# Designing a nanobody against a Cyanobacteriota acyltransferase

Target acyltransferase: MRYQISCPGLPLAVYREVAAHLRQVTGVKADLLPQTSQQFDYNQSQVGGLWIEYGETADKVERERVKQILSYYQNRYGAWEEDTSDGEPQLT

Starting nanobody (both chains numbered sequentially): EVQLVESGGGLVQAGGSLRLFCAASGFTVGNAPMAWLRQAPGKRREWVALIRISGRTYYADSVKDRFTISRDNAKNTVSLQMNSLKPEDTAIYFCARISVISGDLWGQGTQVTVSS

The predicted pose of the binder on its target:
Amino acid sequence: MRYQISCPGLPLAVYREVAAHLRQVTGVKADLLPQTSQQFDYNQSQVGGLWIEYGETADKVERERVKQILSYYQNRYGAWEEDTSDGEPQLT
Amino acid sequence: EVQLVESGGGLVQAGGSLRLFCAASGFTVGNAPMAWLRQAPGKRREWVALIRISGRTYYADSVKDRFTISRDNAKNTVSLQMNSLKPEDTAIYFCARISVISGDLWGQGTQVTVSS
């Protein structure tokens, strides 16, 4: 299951910082969402957001840590928007 | 306390229709992706439908064009309209919040039984 989030107007450097913090959590994968070929406006950001994925070793404690990290950045930069990928959700 | 409570399940004849409801408390349904999943006897749990925060919807191939997920922000509910029901649709149906921000949350489920 990959979660996808974005924050309007968030700088690329901050997205990279968030991803780096998330990757420090055991069993957590995270990276930036690249812009897709379906982009309709050349002035749009080159970063579409972040994806986050929990591995088998990420239990309740690790998931809570992820929420704490995301809350920290939400308080500084604005609310996260959750929109899943363009495909069907993958359930594990 | 945060919870989801499903209702509207029951017995229905094949070809019939049924509408499921999911009442949320402790959070707003419009602020997280919401889903319906199901589990048939002896089967693993499978997703059925998803509604994004934006309102965009997704469906499993097996239910596409027969089922419709919708959201009522005023009543704080999510619903699943199920038409042209088949015996293969027999399952326990679960409402879920799918959120990395707020955490995933599941209801207890409601039984749907489709007789031939």

Every structure and binding effect here is a computer prediction, not a measurement.

## Variant 1

Problem: Which word describes the predicted binding consequence of L50Q+Y59R+V100L?

Solution: Decline. In the starting binder, CDR3 Val100 nestles among target Tyr3, Ile52, Tyr54 and Leu70. In CDR2, Leu50 meets target Pro89, while Tyr59 has no stable partner. The variant cannot be placed reliably; leucine may crowd the valine site, or glutamine may suit the proline poorly.

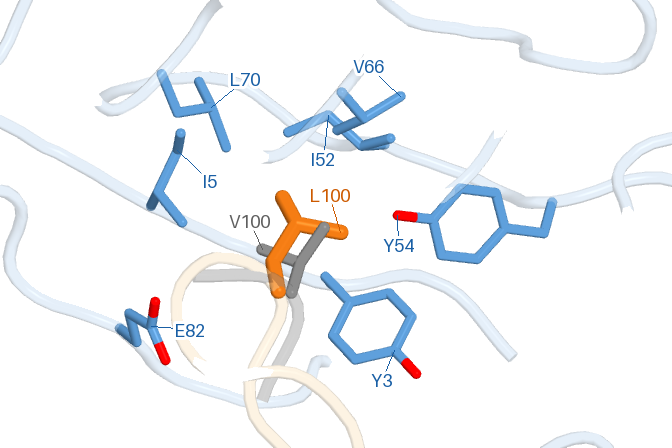
V100L near target Tyr3, Ile52, Tyr54 and Leu70, with the old side chain gray, the new orange and target residues blue. The close-ups each come from a single predicted structure, whose polar contacts are dashed; the text follows the consensus of the predictions, so the two can differ.

## Variant 2

Problem: How would you summarise the predicted binding effect of P33K+I98V+V100R?

Solution: Greatly reduced binding, with no dependable bound structure. Originally, CDR1 Pro33 rests against target Glu82 and Thr84, and CDR3 Ile98 against target Met1. Arginine probably suits the hydrophobic surroundings of binder Val100 badly, though all three replacements may contribute.

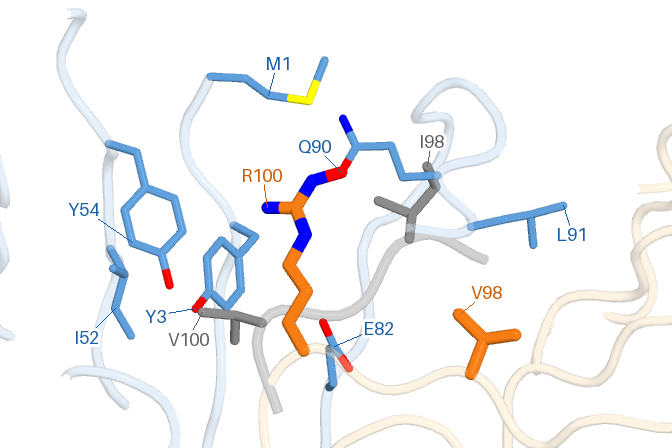
V100R and I98V with target Met1, Tyr3, Ile52 and Tyr54.

## Variant 3

Problem: Is S99L+I101K predicted to enhance binding?

Solution: No, predicted binding falls sharply, and the binder's placement becomes uncertain. In CDR3, leucine lacks the hydroxyl with which Ser99 hydrogen-bonds to target Glu82. Lysine puts a charge where Ile101 lies against target Ile5, Leu70, Trp80 and Glu82, a mostly nonpolar patch. Either could be costly.

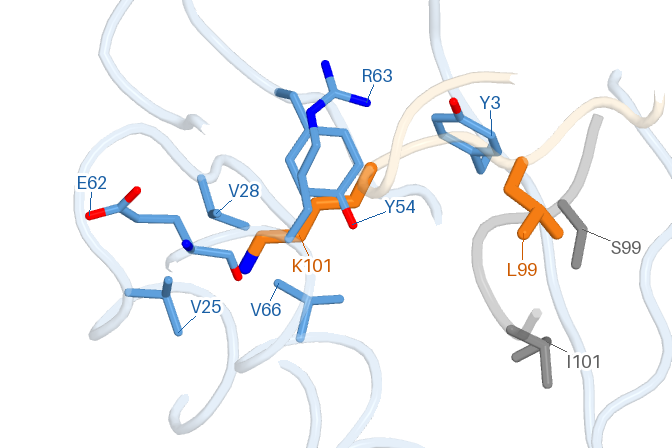
I101K and S99L overlaid on the earlier pose, with target Tyr3, Tyr54 and Val66.

## Variant 4

Problem: What is the expected binding consequence of R52H+Y58R+I98K?

Solution: Decline, a large one, leaving no credible complex. CDR2 Arg52 forms a salt bridge with target Asp83 and hydrogen bonds with Thr84 and Ser85, which the shorter, mostly neutral histidine probably cannot match. Charges also replace binder Tyr58 and Ile98, which contact target Gly87 and Met1 respectively.

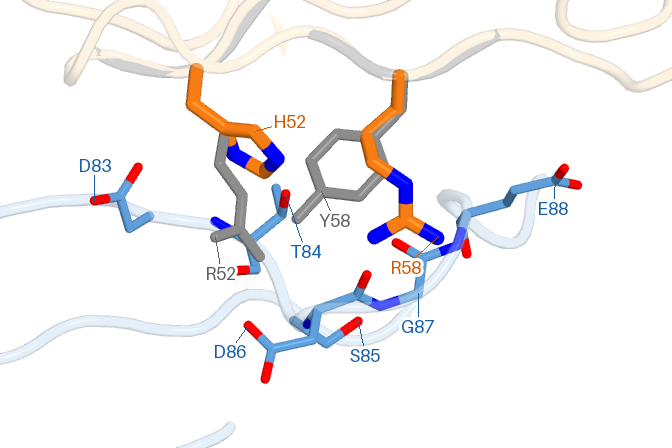
R52H and Y58R overlaid on the earlier pose, beside target Asp83 through Glu88.

## Variant 5

Problem: How would you summarise the modelled binding effect of P33L+Y58F+S99I?

Solution: Much weaker predicted binding, without a reliable placement. The binder loses its rigid Pro33, the Tyr58 hydroxyl and the Ser99 hydroxyl that bonds to target Glu82. Bulky nonpolar groups beside that carboxylate are a plausible cause.

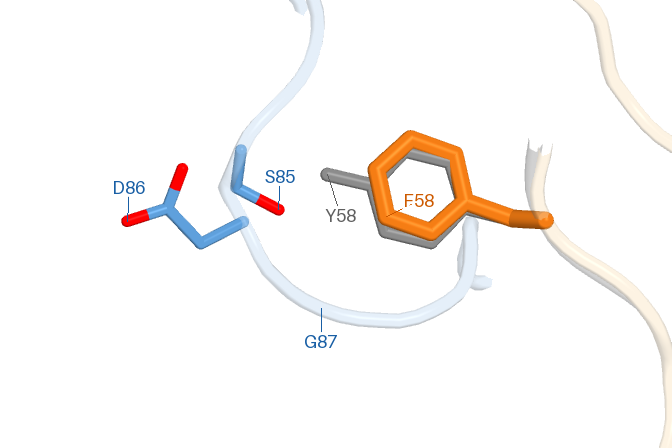
Y58F overlaid on the earlier pose, near target Ser85, Asp86 and Gly87.

## Variant 6

Problem: Does R56S+Y59K enhance predicted binding?

Solution: No, predicted binding is essentially unaltered, and the starting design remains the current lead. These CDR2 positions have little to lose here: Arg56 only grazes target Asp86, and Tyr59 and both new residues make no lasting contact.

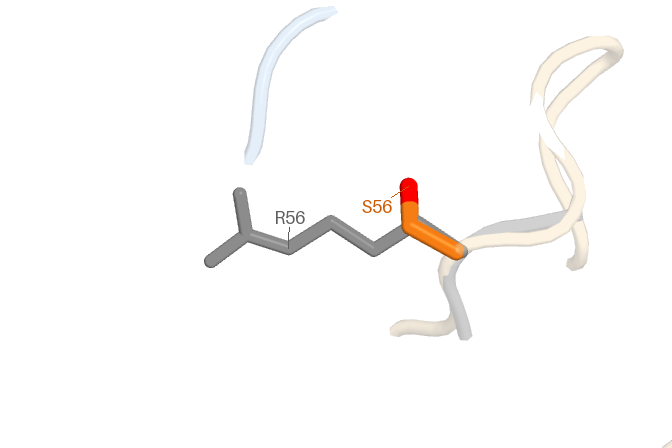
R56S with the old binder overlaid on the new pose and no target residue near enough to draw.

## Variant 7

Problem: Which word captures the computed binding consequence of L50V+S54N+D104Y?

Solution: Decline, and a steep one. Beforehand, binder Leu50 contacts target Pro89, CDR2 Ser54 brushes target Asp83, and CDR3 Asp104 hydrogen-bonds to target Tyr3. No trustworthy complex emerges afterwards. Valine may reach too little, or tyrosine may be too bulky.

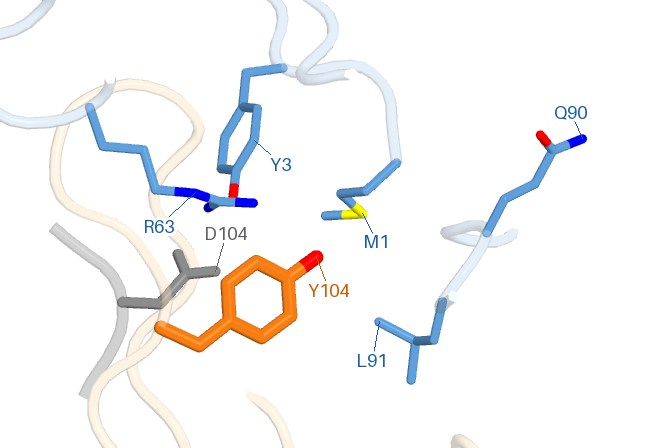
D104Y overlaid on the earlier pose, with target Met1, Tyr3 and Leu91.

## Variant 8

Problem: In summary, what does N31R+A32S do to predicted binding?

Solution: It enhances predicted binding, and this variant becomes the current lead. Neither CDR1 position holds a steady contact before or after. Elsewhere, binder Pro33 gains packing against target Asp83 and framework Trp47 hydrogen-bonds to target Glu88, while binder Arg52 loses its bond to the target Ser85 backbone. The benefit may be indirect.

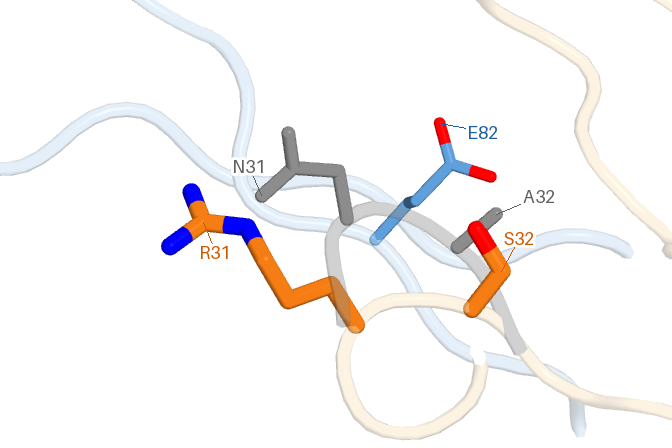
N31R and A32S with target Glu82.

## Variant 9

Problem: Is P33D+L50I+G103N expected to enhance binding?

Solution: No, expected binding drops greatly, and the binder shifts. Its Pro33 sits against target Asp83 and Thr84, whereas aspartate only skims target Tyr3, perhaps repelled by the acidic strand. Binder Ile50 meets target Pro89 and CDR3 Asn103 stays peripheral, but a salt bridge from binder Arg52 to target Asp86 disappears.

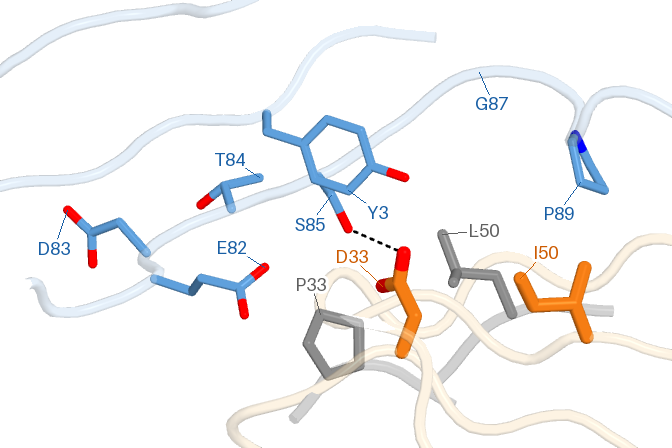
P33D and L50I with target Tyr3, Asp83, Thr84 and Pro89.

## Variant 10

Problem: What, is the predicted binding consequence of I53V+Y58L+I101L?

Solution: None, or nearly so; the current lead stays. CDR2 Val53 keeps isoleucine's contact with target Asp83 and adds a backbone hydrogen bond, while Leu58 touches target Gly87 more lightly than tyrosine. Binder Leu101 preserves packing against target Leu70, Trp80 and Glu82, suggesting that a similar hydrophobic residue fits.

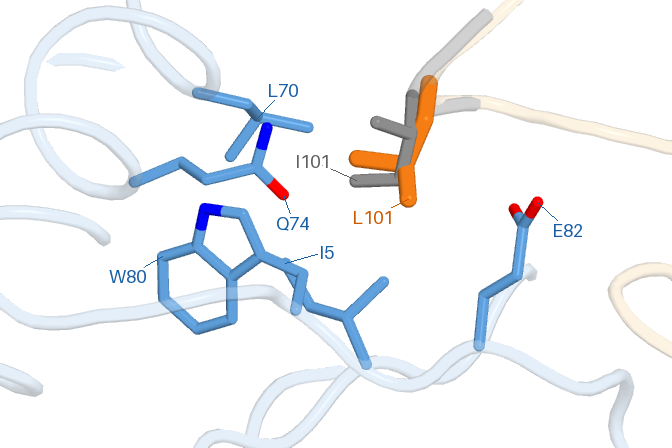
I101L among target Ile5, Leu70, Trp80 and Glu82.

## Variant 11

Problem: How would you summarise the computed binding effect of T28P+I53V+Y58L?

Solution: Enhanced binding is predicted, and all three replacements join the current lead. Binder Val53 again bonds to target Asp83, as does the Ser54 backbone, while Leu58 makes only light contact. Binder Ser32 gains a hydrogen bond to target Glu82. Pro28, like threonine, has no stable partner but may stiffen CDR1. Variant 10 differs at both positions 28 and 101, so proline's contribution is not isolated.

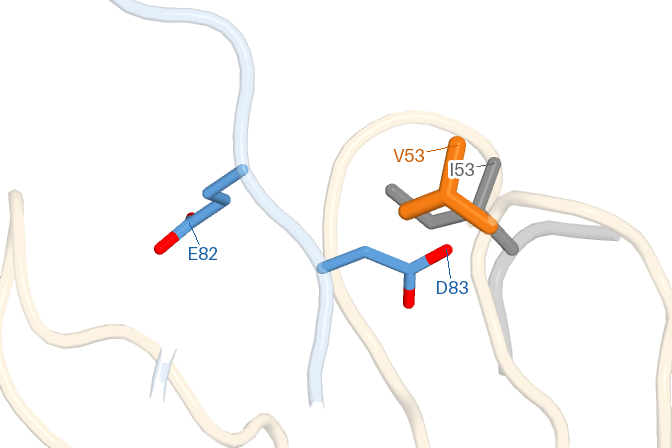
I53V beside target Glu82 and Asp83.

## Variant 12

Problem: Does R31F+P33V+S102G enhance modelled binding?

Solution: No, it greatly reduces modelled binding. Binder Val33 keeps proline's contact with target Thr84 but not Asp83, and binder Ser32 loses its bond to target Glu82. Binder positions 31 and 102 remain marginal contacts. Removing proline from CDR1 and adding glycine to CDR3 may loosen both loops.

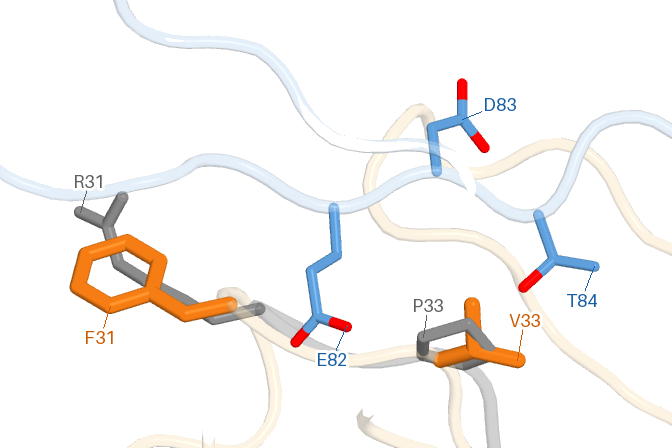
P33V and R31F with target Glu82, Asp83 and Thr84.

## Variant 13

Problem: Which word describes the expected binding consequence of V100E+S102R?

Solution: Decline, by a wide margin, with no convincing bound arrangement. Binder Ser102 merely brushes target Lys67, but Val100 occupies the target's hydrophobic pocket and bonds through its backbone to target Glu82. Burying a carboxylate there is probably costly, although arginine may add to the loss.

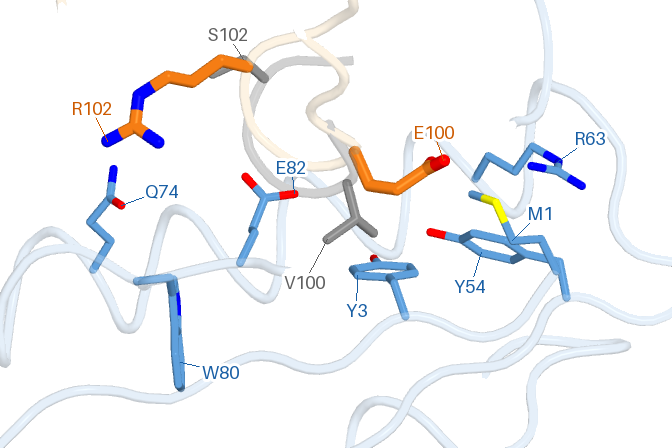
V100E and S102R with target Tyr3, Tyr54, Trp80 and Glu82.

## Variant 14

Problem: In summary, how does S99A+D104L affect predicted binding?

Solution: Predicted binding is strongly reduced, and the new contacts are uncertain. Alanine cannot reproduce the hydrogen bond from binder Ser99 to target Glu82. Binder Asp104 only grazes target Tyr3 and Thr92 in the current lead, which hints at the missing hydroxyl without proving it responsible.

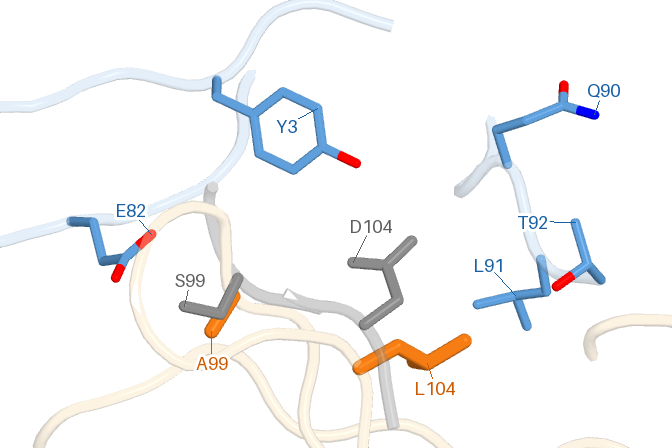
D104L and S99A with target Tyr3, Glu82 and Thr92.

## Variant 15

Problem: Is G30S+R52K+L58F predicted to enhance binding?

Solution: Yes, it enhances predicted binding and becomes the current lead. Binder Lys52 keeps arginine's salt bridge to target Asp86, lies against Asp83, and bonds to the backbone of Thr84 instead of Ser85 and Asp86. Binder Phe58 settles onto target Asp86 and Gly87, where a flat ring plausibly fits better than leucine. CDR1 position 30 still lacks a steady partner, while binder Asp104 regains its bond to target Tyr3.

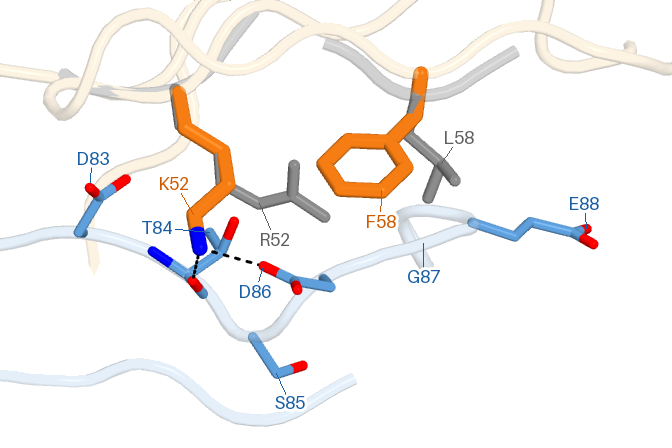
R52K and L58F along target Asp83 through Glu88.

## Variant 16

Problem: What is the modelled binding consequence of S32P+A35V+R56K?

Solution: None to speak of, so the current lead stands. CDR1 Val35 reaches target Pro89 and Leu91, where alanine only skims Leu91, and binder Lys56 retains arginine's salt bridge to target Asp86. Losses may offset the added packing: binder positions 32 and 104 give up their hydrogen bonds, and framework Trp106 leaves target Thr92.

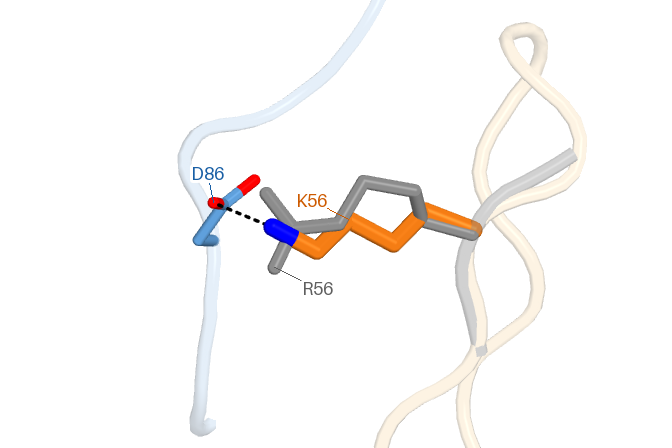
R56K beside target Asp86.

## Variant 17

Problem: How would you summarise the expected binding effect of S32V+S99T?

Solution: Severely reduced binding is expected, with no reliable complex. Both binder serines hydrogen-bond to target Glu82. Valine cannot, and threonine's extra methyl may misalign its hydroxyl. Variant 16 loses the Ser32 bond without net cost, so crowding by either branched residue seems likelier than that loss alone.

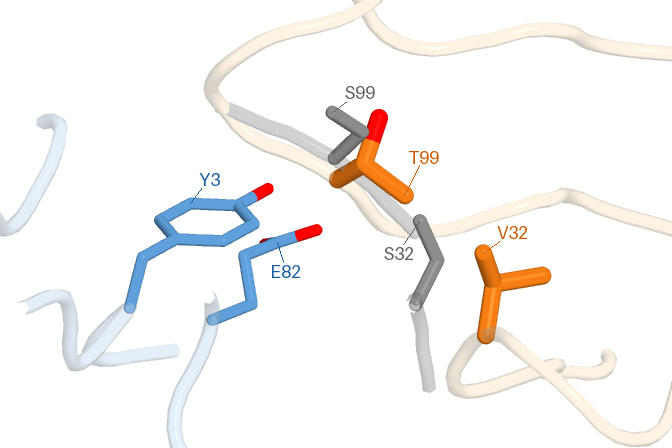
S99T and S32V with target Tyr3 and Glu82.

## Variant 18

Problem: Does S32T+V53I+R56K enhance computed binding?

Solution: No, computed binding is far weaker. Binder Thr32 loses serine's bond to target Glu82, and binder positions 53 and 54 lose their backbone bonds to target Asp83. Binder Lys56 keeps the salt bridge, as in variant 16. The extra bulk of threonine and isoleucine may disturb the fit against this strand.

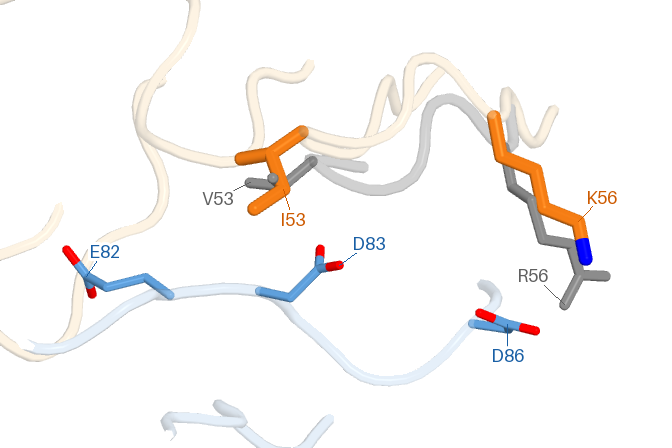
V53I and R56K with target Glu82, Asp83 and Asp86.

## What this target wants

Variant 15 is the best design, predicted to bind far better than the start. It carries T28P+G30S+N31R+A32S+R52K+I53V+Y58F.

Final nanobody: EVQLVESGGGLVQAGGSLRLFCAASGFPVSRSPMAWLRQAPGKRREWVALIKVSGRTFYADSVKDRFTISRDNAKNTVSLQMNSLKPEDTAIYFCARISVISGDLWGQGTQVTVSS

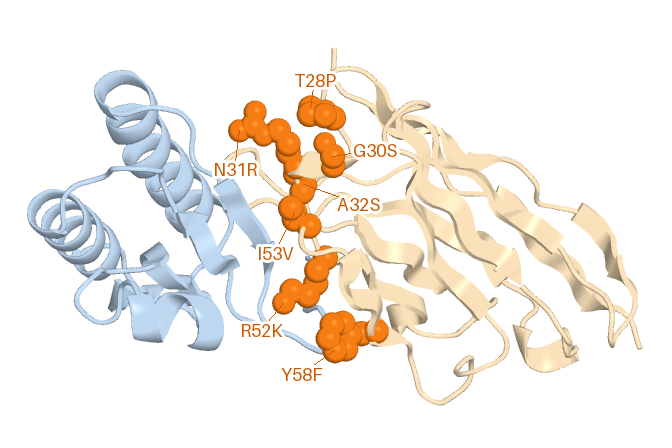
The final complex, with the target pale blue, the binder pale orange and side chains differing from the start as orange spheres.

Because replacements always come in groups, preferences at single positions are inferences. In CDR3, the predictions favor compact hydrophobic residues: Val100 against target Tyr3, Ile52, Tyr54 and Leu70, isoleucine or leucine at 101 against target Leu70 and Trp80, and Ile98 beside target Met1. Binder Asp104 hydrogen-bonds to target Tyr3, while framework Leu37, Trp47 and Trp106 cover the target's tail around Pro89 and Leu91.

Along the target's acidic stretch, the predictions favor small hydrogen-bond donors facing Glu82, namely binder Ser99 and, less strictly, Ser32. They also favor binder Pro33, Val53 and Ser54 close against target Asp83, positive side chains at 52 and 56 near target Asp86, and an aromatic ring at 58 over target Gly87.

They disfavor designs that put charges at binder positions 100 or 101, replace Pro33 or Ser99, or place valine or threonine at 32.